The target was the PIN domain-containing protein from Candidatus Marsarchaeota group 2.

Target sequence: MLRSLITRWIFAVCWGRRELNATSVYVDSNVFIAPLLYDNPRSEAAAAVLRMIETKKVSAYTSTLTWDEVVWVVRRTLGKADSIEAGKKLLGFPNLRFIPTSEEVVRGAQGLVADWDLDPRDAIHIASALSKRVNILVSDDSDLNVPAGLRRLSTGSFIEERG

Starting minibinder: MLERLNAFAISVVFQHKNGFSADSIGEDFRDSEAEFSASKSPKWREIGRIIGRFYPILMAGRFDDAALRRLLDELARAAQ

Computed backbone of the complex, before any changes:
Amino acid sequence: MLRSLITRWIFAVCWGRRELNATSVYVDSNVFIAPLLYDNPRSEAAAAVLRMIETKKVSAYTSTLTWDEVVWVVRRTLGKADSIEAGKKLLGFPNLRFIPTSEEVVRGAQGLVADWDLDPRDAIHIASALSKRVNILVSDDSDLNVPAGLRRLSTGSFIEERG
Amino acid sequence: MLERLNAFAISVVFQHKNGFSADSIGEDFRDSEAEFSASKSPKWREIGRIIGRFYPILMAGRFDDAALRRLLDELARAAQ
């Protein structure tokens, strides 16, 4: 039922049309992680996205789950002290809103796992995004299975379209 | 504006079908109404007014599947 209602809406309103004019985005964990761990073109693009958020050029959301993923990866890669600093930087990041991983979000994620063959962590991120009025998910994970209604852009593509 | 209307519609459908609270869905209603009502285009201002008419139904606990379908139908017609 969810997929059929969304499909009818898309057919009635969006068929054959493409428009990129979003003012709110959802930012995946890898966008925060890449600048902390790497010094390469992808990490530079991710850092540019984060600067657009800091300077209020876009409104951004992420999940409270993002904290867990960032801190875990930094701890495994750089150690405990660096993970504590990464957590502080993330939680204090200006102009970034954290969507709680509430029971409502988890129930939505359960539906996505059933309907869209998503890994549970991905489903939480997508349910979080869909619980807000966003249409763009910024992620460098090309394998992310994004349901109808969201459009995934790599950090590079997002910068080019917004730049 | 069409992309923003699409984002609203899909989010409301997702939230309604998965049992999200009226407060959560209502946040999207208020934000979208404000955004569309600020438009220079009479078409997008009308879309804002449609959303505004359904907000009391939502907050009164009367936003069922039929109300959702009526909202989507009205929005689709206004967006043409």

All structures and binding outcomes here were predicted from models of the interface, and none was measured.

## Step 1: Q15M and D31E

In the starting binder, Q15 on helix 1 lay against target S131 and hydrogen-bonded to its backbone, while D31 on helix 2 only grazed target R133. With both mutations, predicted affinity was much higher, and the variant became the incumbent.

M15 kept little contact with target S131, but E31 formed a salt bridge with target R133. Elsewhere, binder S24 gained a hydrogen bond to target E104, and binder E27 lost its salt bridge to target K132. Glutamate's extra methylene plausibly brought the charge within reach of the arginine, although neither mutation was tested alone.

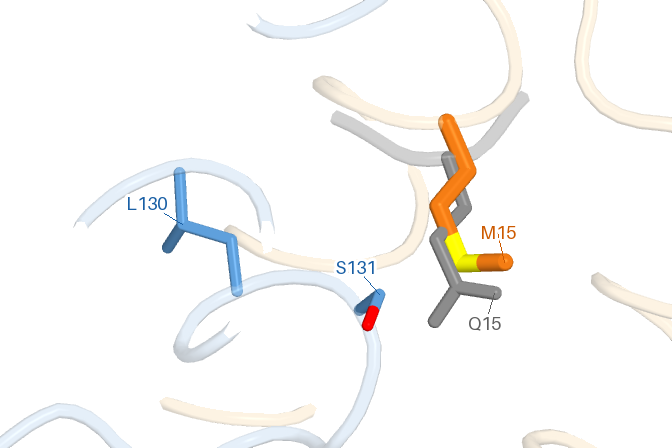
Q15M beside target L130 and S131, with the old side chain in gray, the new one in orange and target residues in blue. In every panel, a dashed line is a polar contact in that particular model; the text goes by what most predictions agree on, which may be fewer bonds.

## Step 2: F14N and L72I

Binder F14 on helix 1 sat in a hydrophobic patch formed by target G108, L112, A127 and L130, and L72 on helix 4 rested on target L5 and W9. Predicted affinity fell far below the incumbent's, and the mutations were discarded.

The variant could not be placed reliably on the target, so its contacts were unknown. A small polar amide in place of the phenyl ring may have left the patch uncovered in this background, and the differently branched isoleucine may also have contributed.

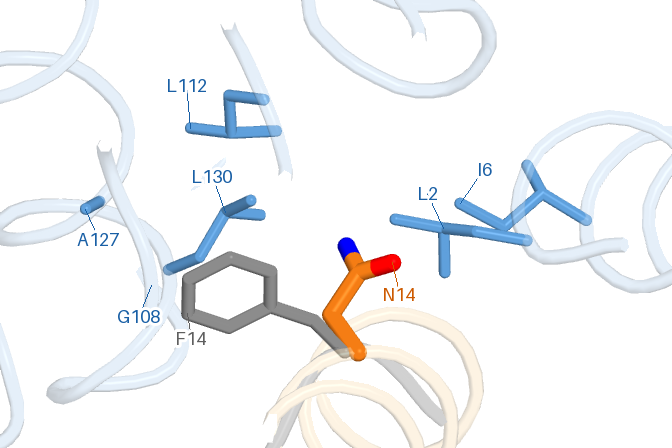
F14N overlaid on the incumbent's pose, with target L2, I6, G108, L112, A127 and L130.

## Step 3: R4N and F14H

Binder R4 hydrogen-bonded to the backbone of target R133, which also put two positive charges close together. Binder F14 still covered the hydrophobic patch. This pair lowered predicted affinity, so the incumbent stayed.

N4 found no stable partner. H14 touched target G108, L112 and L130 but not A127, and binder I10 and V13 lost contact with target I6 and L5, respectively. The smaller, more polar ring probably suited the patch less well, though the missing hydrogen bond at position 4 could also have mattered.

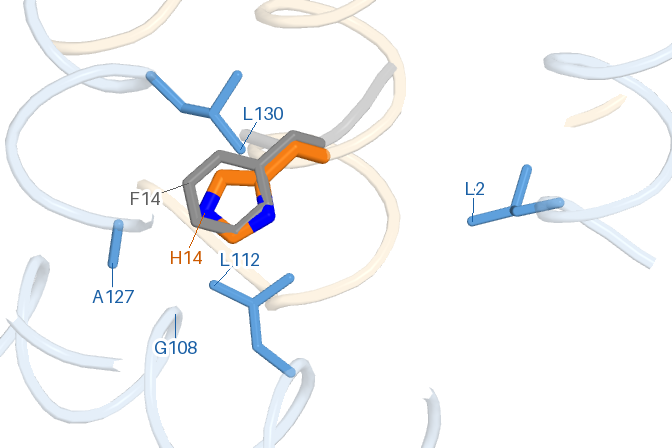
F14H among target L2, G108, L112, A127 and L130.

## Step 4: A9V and D28N

On helix 1, binder A9 touched target W9. On helix 2, D28 lay against target R133 and formed a salt bridge with it. Predicted affinity was higher, and both mutations were carried forward.

V9 stayed on target W9. N28 remained against target R133 and exchanged the salt bridge for hydrogen bonds to that residue and to the backbone of target S131, while binder S32 lost its hydrogen bond to R133. Valine offers an indole ring more nonpolar surface than alanine does, and asparagine can donate hydrogen bonds as well as accept them. Either could have explained the gain.

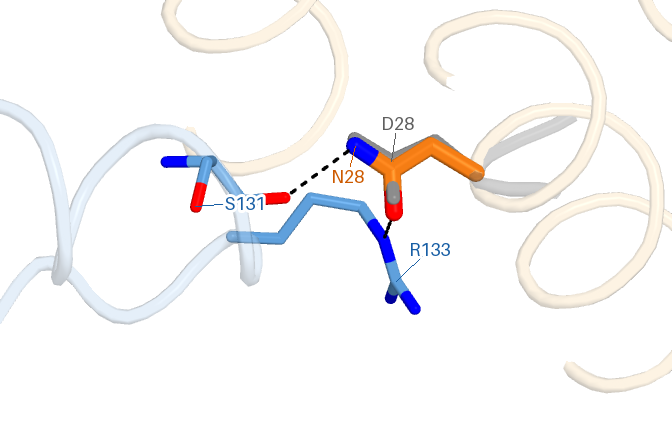
D28N next to target S131 and R133.

## Step 5: F14N and N18F

Binder F14 contacted target L2 along with G108, L112, A127 and L130. One helical turn away, binder N18 touched only target G108. The mutations raised predicted affinity, making this variant the incumbent.

N14 lay against target L130 and hydrogen-bonded to the backbone of target A148. F18 reached target L112, D115, W116 and P147. Binder F20, in the following loop, left target E104 and now covered the patch that F14 had occupied.

The likely benefit was that two rings covered adjacent surfaces while the asparagine had a polar partner. F14N had been part of a large loss in step 2, so its effect appeared to depend on the residues accompanying it.

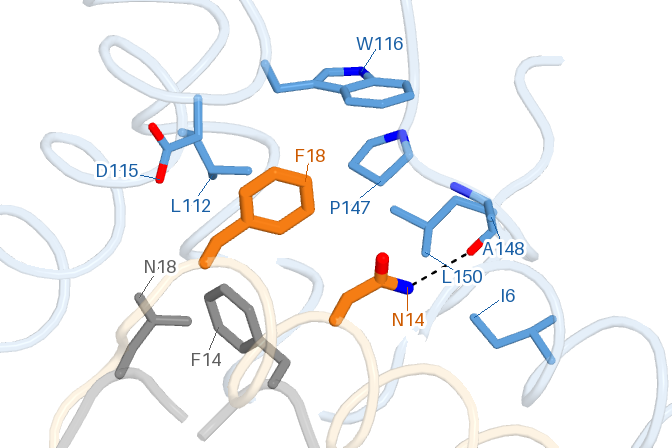
F14N and N18F with target I6, L112, D115, W116, P147, A148 and L150.

## Step 6: A7V and R69Y

Binder A7 sat against target R133. R69 on helix 4 touched target L5, close to the like charge of target R8. The variant had much lower predicted affinity and was dropped.

V7 contacted target R133 and N135, and Y69 kept the contact with target L5 without the charge repulsion. However, binder I10, S11 and L72 lost their packing against target N135, L130 and W9, respectively. A branched valine in a tight space or a bulky tyrosine may have shifted the helices enough to outweigh any electrostatic relief.

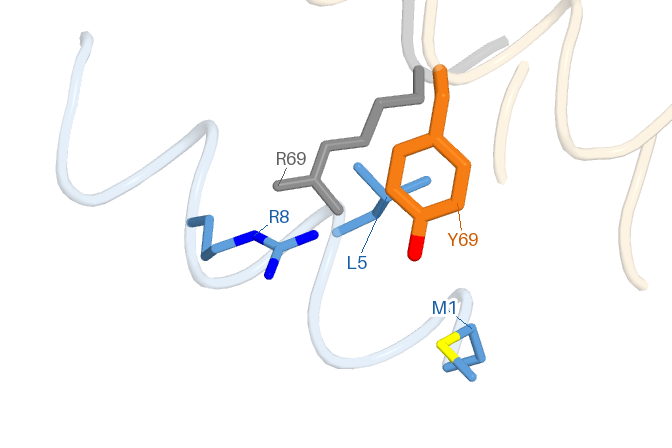
R69Y near target M1, L5 and R8.

## Step 7: E3F and F20P

Binder E3 lay against target loop residues N21 and A22, and F20 covered target G108, L112, A127 and L130. Predicted affinity dropped sharply, and the incumbent was retained.

No dependable binding arrangement emerged. Proline restricts the backbone and lacks the reach of a phenyl ring, so it probably could not cover the patch. The effect of an aromatic residue at position 3 could not be separated from this.

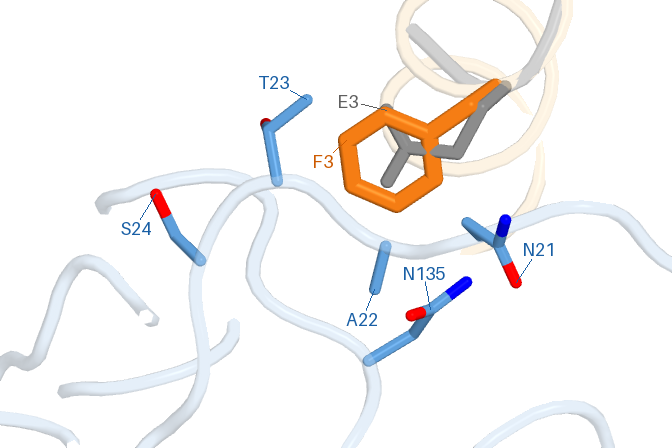
E3F overlaid on the incumbent's pose, with target N21, A22, T23, S24 and N135.

## Step 8: E3K and F18M

This step reversed the charge of binder E3, beside target N21 and A22, and replaced F18, which lay on target L112, D115, W116 and P147. The result was a far lower predicted affinity, and neither mutation was kept.

The modelled complex was too uncertain for contacts to be read. Flexible methionine may have been a poor substitute for a flat ring near tryptophan and proline. The charge reversal was an equally open explanation.

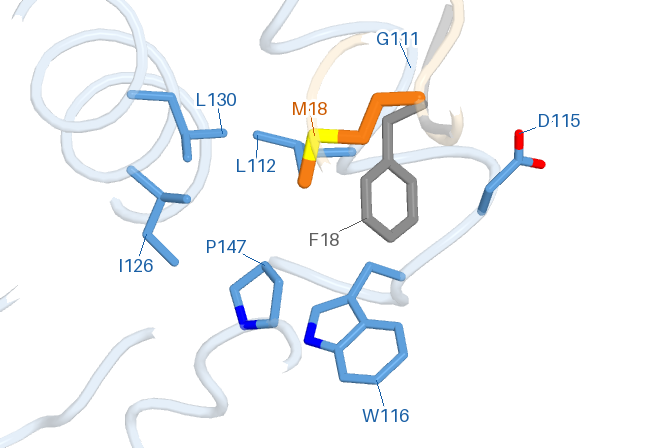
F18M superimposed on the incumbent's pose, with target G111, L112, D115, W116, I126, L130 and P147.

## Step 9: V9A and F18N

Both mutations restored starting residues, replacing binder V9 on target W9 and binder F18 on target L112, D115, W116 and P147. Predicted affinity came out lower, so V9 and F18 stayed.

A9 still touched target W9, but N18 reached only target L112. The lost contacts suggested that the ring at position 18 had contributed to the gain in step 5, although the smaller side chain at position 9 may have accounted for some of this decline.

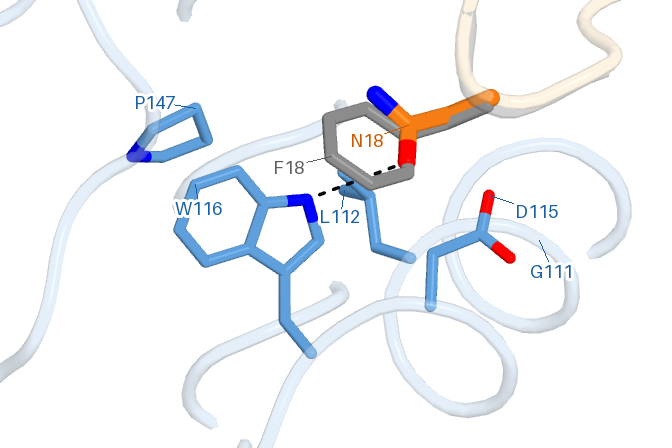
F18N beside target G111, L112, D115, W116 and P147.

## Step 10: F20H and Q80I

Binder F20 occupied the hydrophobic patch, whereas the C-terminal Q80 only brushed target A12. Compared with the incumbent, predicted affinity was much lower, and the variant was set aside.

Its position on the target could not be established with confidence. Because Q80 had contributed so little contact, F20H was the likelier cause. As in step 3, a polar imidazole seemed a poor match for this nonpolar surface.

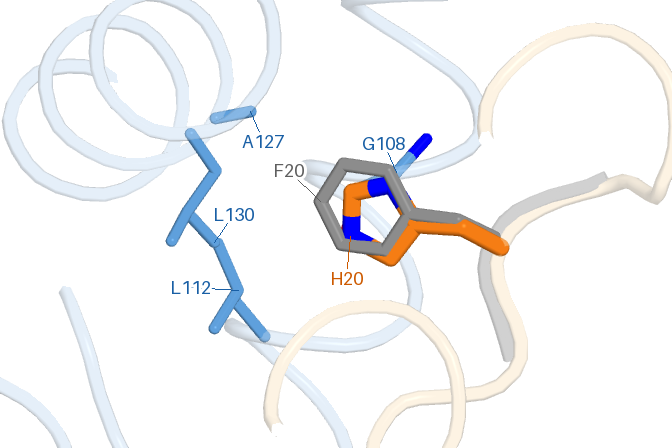
F20H overlaid on the incumbent's pose, with target G108, L112, A127 and L130.

## Step 11: K17R and Q80L

Binder K17 rested against target L2, and Q80 made marginal contact with target A12. Predicted affinity was essentially unchanged, and the incumbent remained in place.

The new arginine kept target L2 and added target W116, while L80 still only skimmed target A12. Binder L72 lost contact with target W9. The gain and loss may have cancelled, or both mutations may simply have mattered little at the edge of the interface.

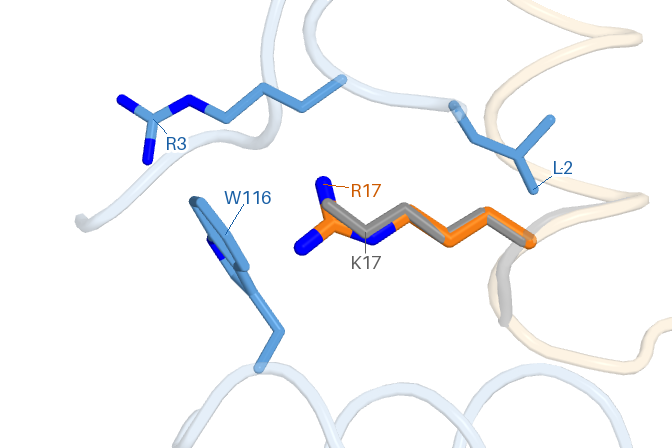
K17R with target L2, R3 and W116.

## Step 12: V13I and F20V

Binder V13 touched target I6, and F20 lay across target G108, L112, A127 and L130. A large fall in predicted affinity followed, and both mutations were rejected.

The prediction gave no trustworthy contacts. Valine is nonpolar but short, so the result suggested that hydrophobicity without reach was insufficient at position 20. Crowding by the larger I13 could not be excluded.

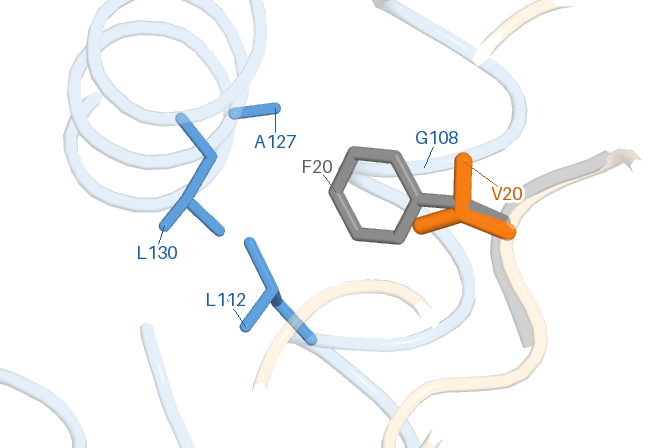
F20V superimposed on the incumbent's pose, with target G108, L112, A127 and L130.

## Step 13: R4K and F20G

Binder R4 remained near the positive charge of target R133, having lost its backbone hydrogen bond in step 5, and F20 covered the hydrophobic patch. Predicted affinity was far lower with these mutations, which were not carried forward.

The binder's placement was again unresolved. Lysine preserved the charge at position 4, whereas glycine removed the entire side chain at position 20 and probably loosened the loop. Loss of the ring was the more plausible cause, consistent with the proline, histidine and valine variants.

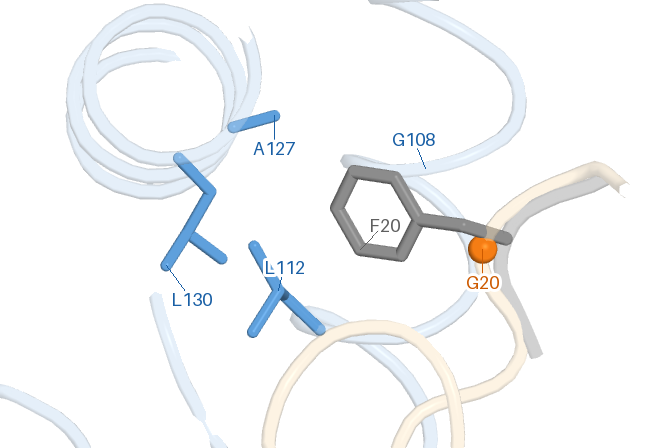
F20G overlaid on the incumbent's pose, with target G108, L112, A127 and L130.

## Step 14: S32M and L72F

In the incumbent, binder S32 once more hydrogen-bonded to target R133, and L72 lay against target W9. Enlarging both gave lower predicted affinity, leaving the incumbent as it was.

M32 touched target R133 without a hydrogen bond, and F72 spread across target L5, R8 and W9. Meanwhile, binder E3 and I10 lost contact with target N21 and N135, respectively, and binder N28 lost the hydrogen bond it had by then made to the backbone of target L130. The added bulk seemed to gain local contact at the expense of fit elsewhere.

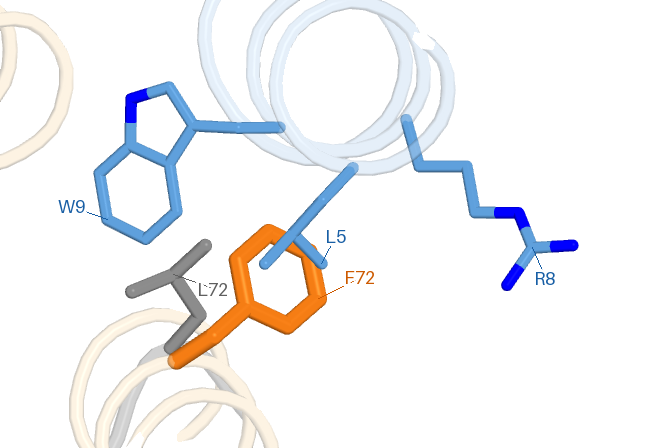
L72F against target L5, R8 and W9.

## Step 15: S24F and A76Y

Binder S24 on helix 2 scarcely reached target E104, and A76 on helix 4 sat against target W9. Predicted affinity went down, and the mutations were not adopted.

F24 contacted target E104, V105 and S131, while Y76 lay on target A12 and V13 instead of W9. As in step 14, binder E3 lost target N21, and N28 lost its hydrogen bond to the backbone of target L130. One or both rings may have nudged the binder out of its earlier position.

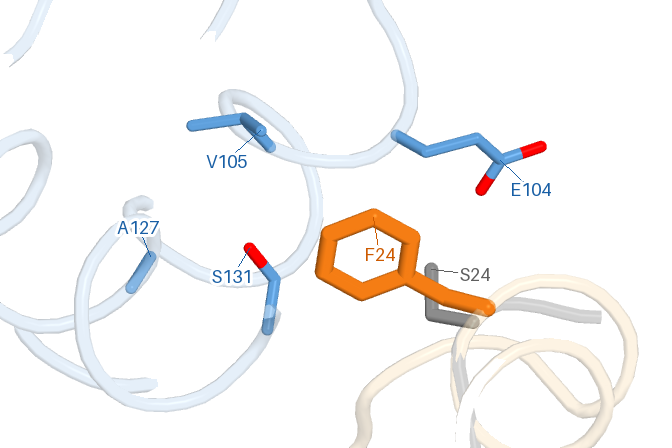
S24F near target E104, V105, A127 and S131.

## The final design and the target's preferences

The best design was the incumbent from step 5, carrying A9V, F14N, Q15M, N18F, D28N and D31E. Its interface was modelled with confidence, and its predicted affinity was much higher than that of the starting binder.

Final sequence: MLERLNAFVISVVNMHKFGFSADSIGENFRESEAEFSASKSPKWREIGRIIGRFYPILMAGRFDDAALRRLLDELARAAQ

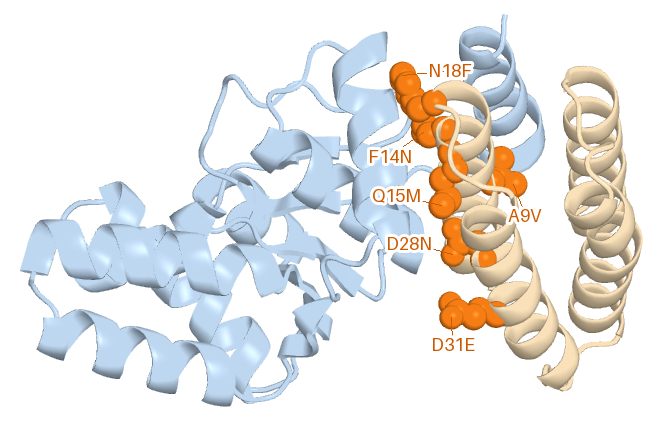
The final complex, with the target in pale blue, the binder in pale orange and side chains that differ from the start as orange spheres.

The predictions favored a phenylalanine on the target patch of G108, L112, A127 and L130, supplied first by binder position 14 and later by position 20. They also favored a second one at binder position 18, against target L112, D115, W116 and P147. With both surfaces covered, binder position 14 could hold an asparagine bonded to the target backbone.

Around target R133, the preferred binder residues were polar: E31 for a salt bridge, and N28 and S32 for hydrogen bonds. Around target W9, they were aliphatic, namely binder L5, V9, L72, L75 and A76, with a hydrogen bond from N6.

The predictions disfavored smaller or more polar replacements for binder F18 and F20, and variants that replaced E3. They also disfavored added bulk at binder positions 7 and 69, 32 and 72, or 24 and 76, where new contacts came with losses elsewhere. Since every step paired two mutations, these single-position preferences remained inferences, best supported for the phenylalanine on the hydrophobic patch.